Antibody substitutions against the bacterial ribonuclease P protein

A lysine stands out in this site on the protein component of bacterial ribonuclease P: it pairs with acidic side chains from both chains of the starting antibody Fv. Around it lie arginines, small polar residues and a hydrophobic patch.

Target: MLASLNRLTSSTDFARTTKSGARASTRTLAGYVLPEPSLTETKIGFIVSKSVGGSVSRHRVTRQLRHLSREQFHLLPTKSLVVVRAIQNTQDYSNDTVQLFNKLAEKVKKNTEVK

Starting design: VH: EVQLVESGGGLVQPGGSLRLSCAASGFTYSDALDNWVRQAPGKGLEWVGEIGAKFNNYTTHYAESVKGRFTISRDDSKNSLYLQMNSLKTEDTAVYYCAREGGYDPDSGGADELSAPWGQGTTVTVSS VL: DIVMTQTPLSLSVTPGQPASISCKSSQSLDLFDDGLDINWVLQKPGQSPQRLIYEIFYRDSGVPDRFSGSGSGTDFTLKISRVEAEDVGVYYCMQDQDLPTFGQGTKLEIK

Every structure and effect on binding here is a computed estimate, presumably reasonable, and none is a measurement. Numbering runs sequentially along each chain, not by an antibody scheme. Each design is compared with the parent, the best design up to that point.

1. Q: What do heavy-chain G109→D in CDR-H3 and light-chain I56→L in CDR-L2 do together? A: Predicted binding is greatly improved, and both are carried forward. The glycine only grazes target S25, whereas the aspartate lightly touches R23, A24, S25 and A30. The isoleucine has no steady contact, while the leucine brushes target S11, which light-chain F57 lets go. An acid near R23 plausibly suits this basic surface, but neither substitution can be credited alone.

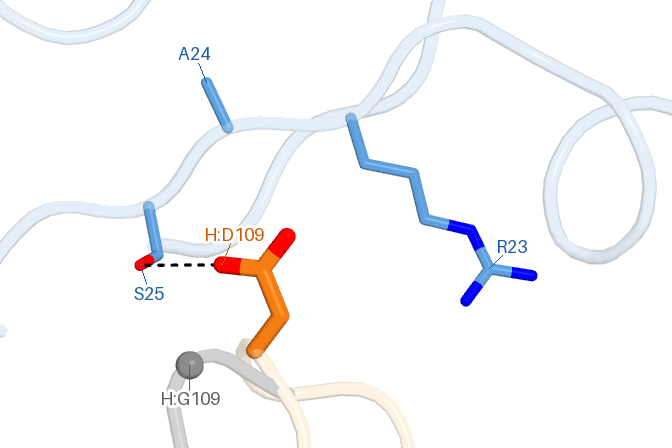
Heavy-chain G109→D, with the old residue in gray, the new one in orange and target R23, A24 and S25 in blue. In every panel, a dashed line is a polar contact in that particular model; the text follows the consensus of the predictions, so the two can differ.

2. Q: How does heavy-chain G52→E in CDR-H2 fare? A: It improves predicted binding and joins the parent. The glycine makes no lasting contact. Glutamate rests against target G53 and hydrogen-bonds to S57 and the backbone of G54, while nearby heavy-chain F55 gains contact with target Q91. The carboxylate probably helps by reaching hydrogen-bond donors that glycine cannot.

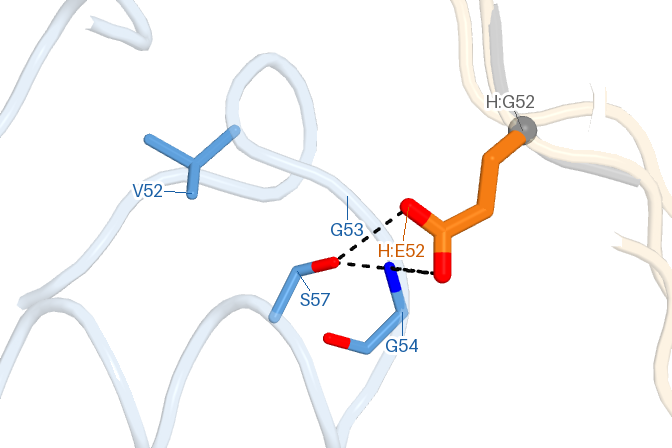
Heavy-chain G52→E with target V52, G53, G54 and S57.

3. Q: What follows from light-chain Q97→E in CDR-L3? A: Predicted binding is essentially unchanged, so the parent stays. Either residue bonds to target H59 through its own backbone, which may explain why the side-chain change matters little.

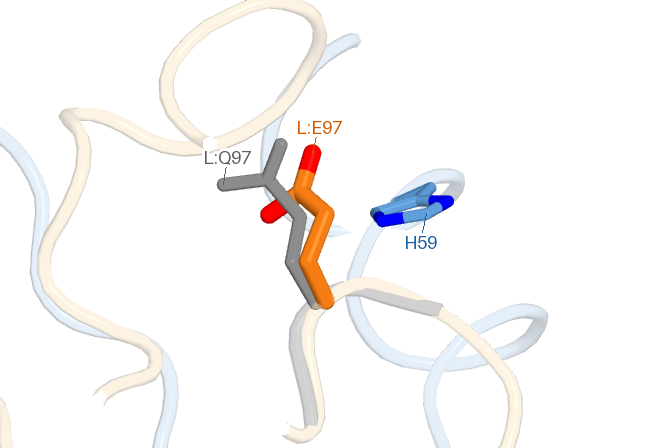
Light-chain Q97→E with target H59.

4. Q: What about heavy-chain G110→Q in CDR-H3? A: The design is about level with the parent in predicted binding and is not kept. The glycine's backbone hydrogen bond to target R85 gives way to a faint contact with R23. The contacts do not explain why losing that bond costs so little.

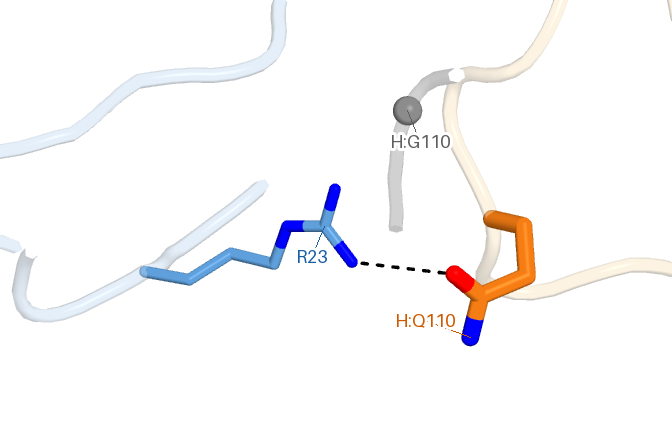
Heavy-chain G110→Q with target R23, the old binder laid onto the new pose.

5. Q: What does light-chain E55→K in CDR-L2 do? A: Predicted binding is reduced, and glutamate stays. Both residues lie against target I47, but lysine gives up the salt bridge to R85 and sits near the positive R58. Light-chain L36 also loses its hold on target F14 and I47. Reversing the charge among arginines likely costs more than the lysine's new hydrogen bond to the target V48 backbone returns.

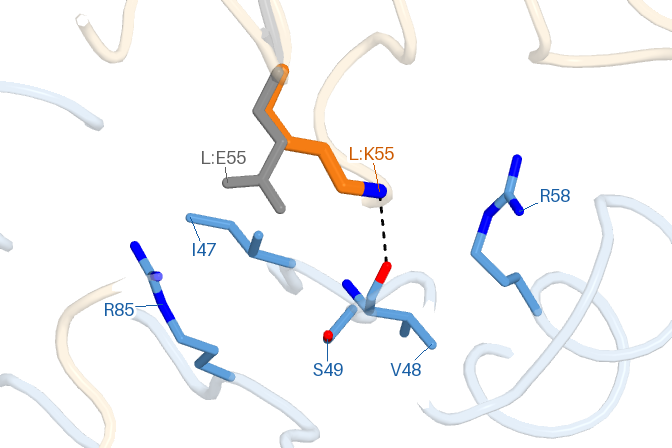
Light-chain E55→K with target I47, V48, S49, R58 and R85.

6. Q: How does heavy-chain G102→A in CDR-H3 compare? A: It reduces predicted binding and is dropped. Glycine skims target S51, and alanine skims S49 as well. The loop gains contacts with target S25, S49 and R85, but heavy-chain E52 loses its bond to target S57. The local contacts offer no clear cause; the loop may depend on glycine's backbone freedom.

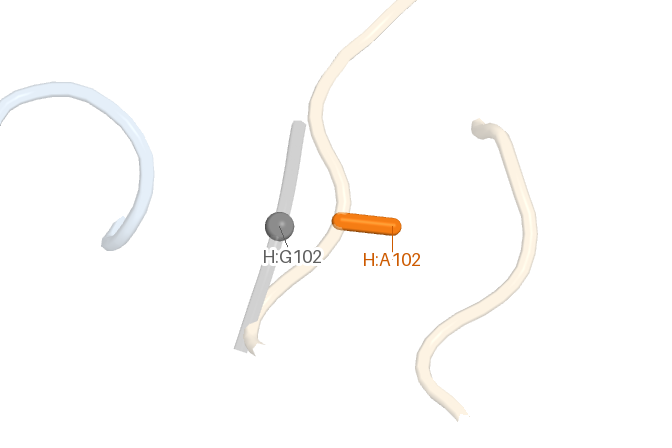
Heavy-chain G102→A, with no target residue close enough to be drawn.

7. Q: What comes of pairing light-chain D33→T and D34→G in CDR-L1? A: Predicted binding stays about the same, and neither is kept. Position 33 remains loosely against target T62 and R66, while position 34 trades its salt bridge with R66 for a glancing touch. That bridge appears dispensable, though a new bond from the heavy-chain G103 backbone to target S51 may compensate.

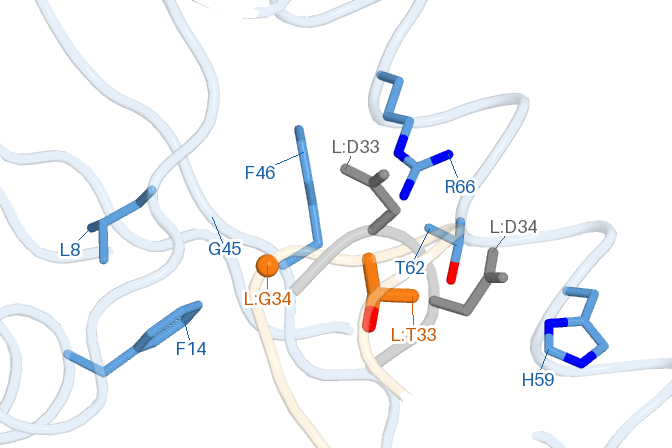
Light-chain D33→T and D34→G with target L8, F14, G45, F46, H59, T62 and R66.

8. Q: What do heavy-chain G103→H in CDR-H3 and light-chain L36→N in CDR-L1 do together? A: Predicted binding is greatly reduced, and the parent stands. The variant cannot be placed reliably on the target, so its contacts are unknown. In the parent, the glycine lies lightly against target S49 and S51, and the leucine covers F14 and I47. Histidine may crowd the loop, or polar asparagine may suit the hydrophobic patch poorly; the effects cannot be separated.

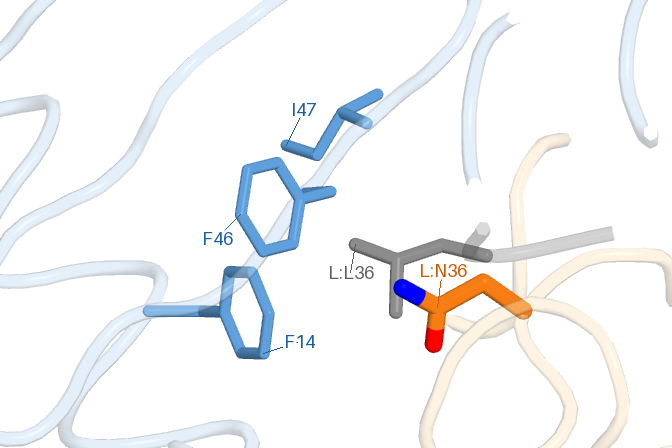
Light-chain L36→N with target F14, F46 and I47.

9. Q: What is the effect of light-chain L99→I in CDR-L3? A: Predicted binding is practically unchanged, and leucine stays. It only grazes target S55, and isoleucine has no steady contact, so rearranging the side chain's branch probably puts little at stake.

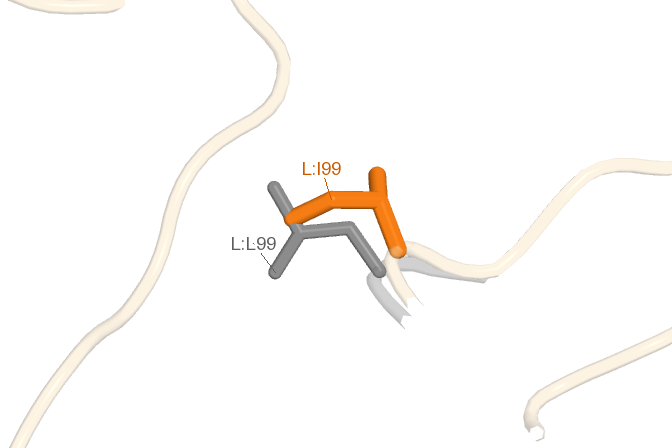
Light-chain L99→I, with no target residue near enough to show.

10. Q: How does light-chain D34→E in CDR-L1 fare? A: It leaves predicted binding about unchanged and is not adopted. The longer acid gives up the salt bridge to target R66 and settles against H59, hydrogen-bonding through side chain and backbone. The exchange appears roughly even.

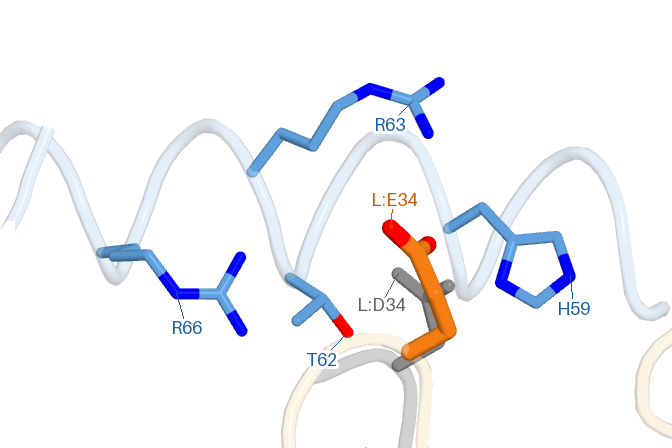
Light-chain D34→E with target H59, T62, R63 and R66.

11. Q: What follows from heavy-chain E52→R in CDR-H2 with light-chain F32→G in CDR-L1? A: Predicted binding is sharply reduced, and both are dropped. No trustworthy pose emerges. In the parent, the glutamate bonds to target G54 and S57, while the phenylalanine just reaches L8 and T9. Arginine cannot accept hydrogen bonds as a carboxylate does, a plausible cause, but removing the aromatic ring may also contribute.

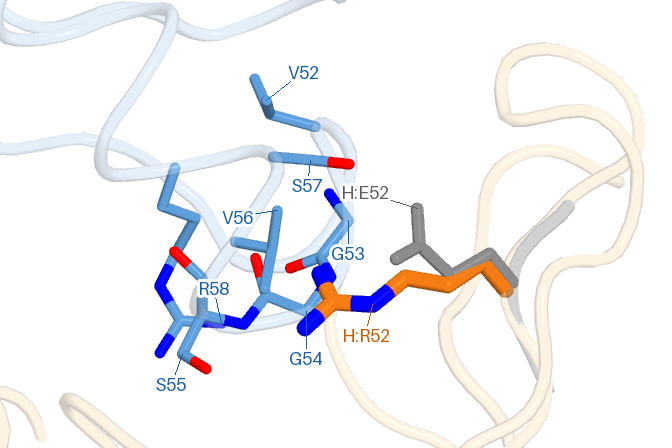
Heavy-chain E52→R with target V52, G53, G54, S55, V56, S57 and R58, the variant laid onto the earlier design's pose.

12. Q: What does heavy-chain E52→L do? A: It greatly reduces predicted binding, so glutamate remains. Leucine keeps none of the contacts with target G53, G54 and S57. Heavy-chain L33 also comes away from target G53 and G54, and heavy-chain F55 from target T90. Taken with the glycine and arginine designs, this suggests that the position needs a hydrogen-bond acceptor and that bulk alone is not enough.

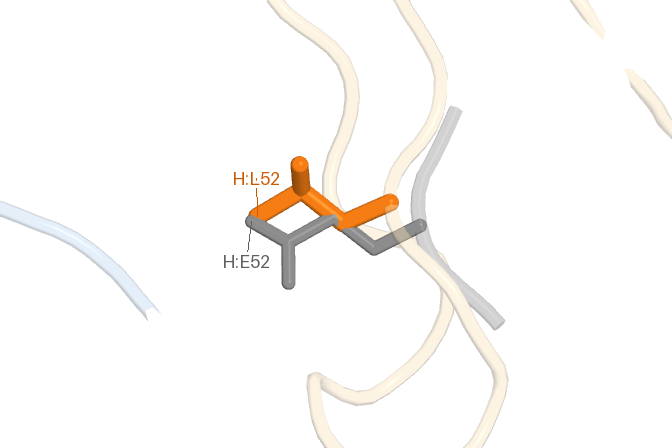
Heavy-chain E52→L, the old binder laid onto the new pose, with no target residue close enough to be drawn.

13. Q: What about light-chain Y58→H in CDR-L2? A: Predicted binding is improved, and this design becomes the parent. Tyrosine hydrogen-bonds to target T18 and R85 and leans on I47, whereas histidine merely brushes R85. Those losses do not explain the gain. Elsewhere, however, heavy-chain D109 gains a hydrogen bond to target S25, and heavy-chain E113 bonds to target S49 and the K50 backbone. The smaller ring may let CDR-H3 seat better.

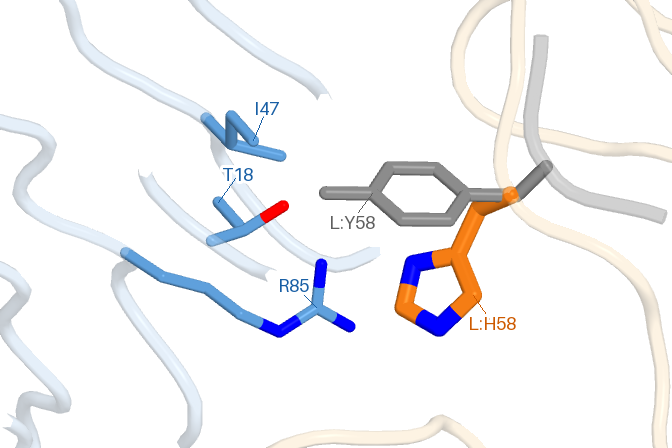
Light-chain Y58→H with target T18, I47 and R85.

14. Q: What comes of heavy-chain Y104→F in CDR-H3 with light-chain D33→T in CDR-L1? A: Predicted binding is much the same, and the parent is retained. Without its hydroxyl, the ring still meets target I87 but loses Q88. Threonine replaces the salt bridge to target R7 with a hydrogen bond and preserves the backbone bond to R66. Each seems to do most of its predecessor's job.

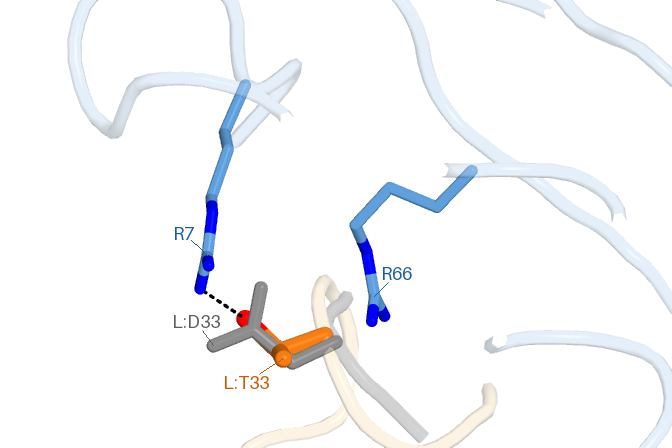
Light-chain D33→T with target R7 and R66.

15. Q: How do heavy-chain G102→K in CDR-H3 and light-chain L56→D in CDR-L2 fare? A: Predicted binding is greatly reduced, and neither is kept. Glycine skims target K50 and S51, lysine only K50, and aspartate loosens the leucine's contact with target S11. The pose shifts: new contacts form, but heavy-chain Y104 leaves target I87 and Q88, and heavy-chain D109 loses its bond to target S25. As with alanine, a side chain at position 102 may disturb the loop, though the light-chain substitution could share the blame.

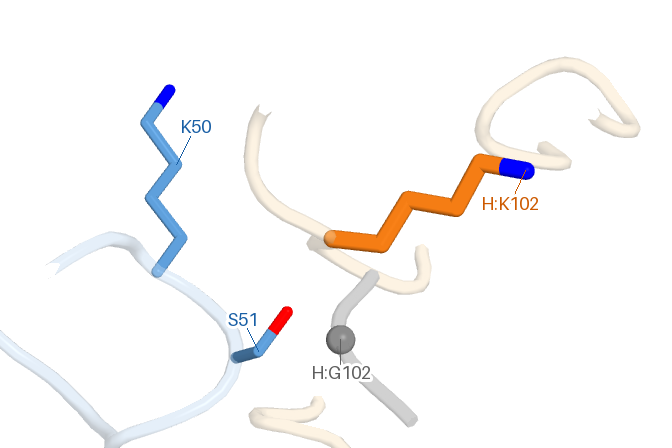
Heavy-chain G102→K with target K50 and S51.

The best overall is design 13, which carries heavy-chain G52→E and G109→D with light-chain I56→L and Y58→H. Its predicted binding is greatly improved over the start, and its interface is modelled with confidence.

Final design: VH: EVQLVESGGGLVQPGGSLRLSCAASGFTYSDALDNWVRQAPGKGLEWVGEIEAKFNNYTTHYAESVKGRFTISRDDSKNSLYLQMNSLKTEDTAVYYCAREGGYDPDSDGADELSAPWGQGTTVTVSS VL: DIVMTQTPLSLSVTPGQPASISCKSSQSLDLFDDGLDINWVLQKPGQSPQRLIYELFHRDSGVPDRFSGSGSGTDFTLKISRVEAEDVGVYYCMQDQDLPTFGQGTKLEIK

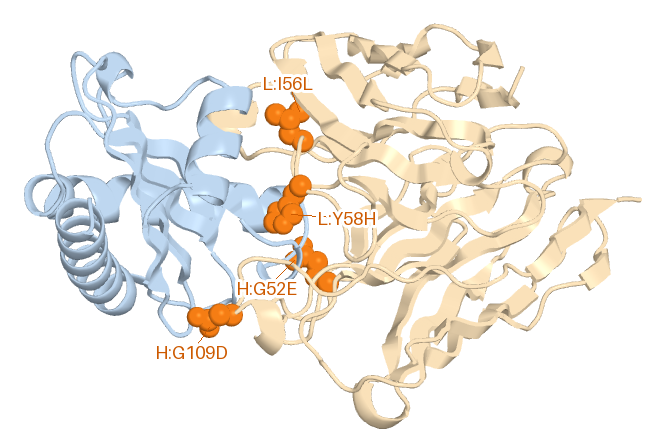
The whole final complex, with the target pale blue, the binder pale orange and the side chains that differ from the start as orange spheres.

Against this target, the predictions favor well-placed acids. Heavy-chain E52, facing target G54 and S57, and light-chain E55, facing target R85, have the clearest support. In the final model, heavy-chain E101 and light-chain D96 also pair with target K50, and light-chain D37 and D96 with target R58. Heavy-chain D109 pairs with target R23, though its benefit is seen only together with light-chain L56.

Hydrophobic side chains complete the modelled interface: light-chain F32, L36 and F57 around target F14, heavy-chain F55 along target N89 to Q91, and an aromatic ring at heavy-chain 104 against target I87. The predictions prefer histidine to tyrosine at light-chain 58 and glycine at heavy-chain 102, and they tolerate the substitutions tried at light-chain 33, 34, 97 and 99 and heavy-chain 110. They argue against a positive charge at light-chain 55, against giving up the acid at heavy-chain 52, and against combining bulk at heavy-chain 103 with a polar residue at light-chain 36.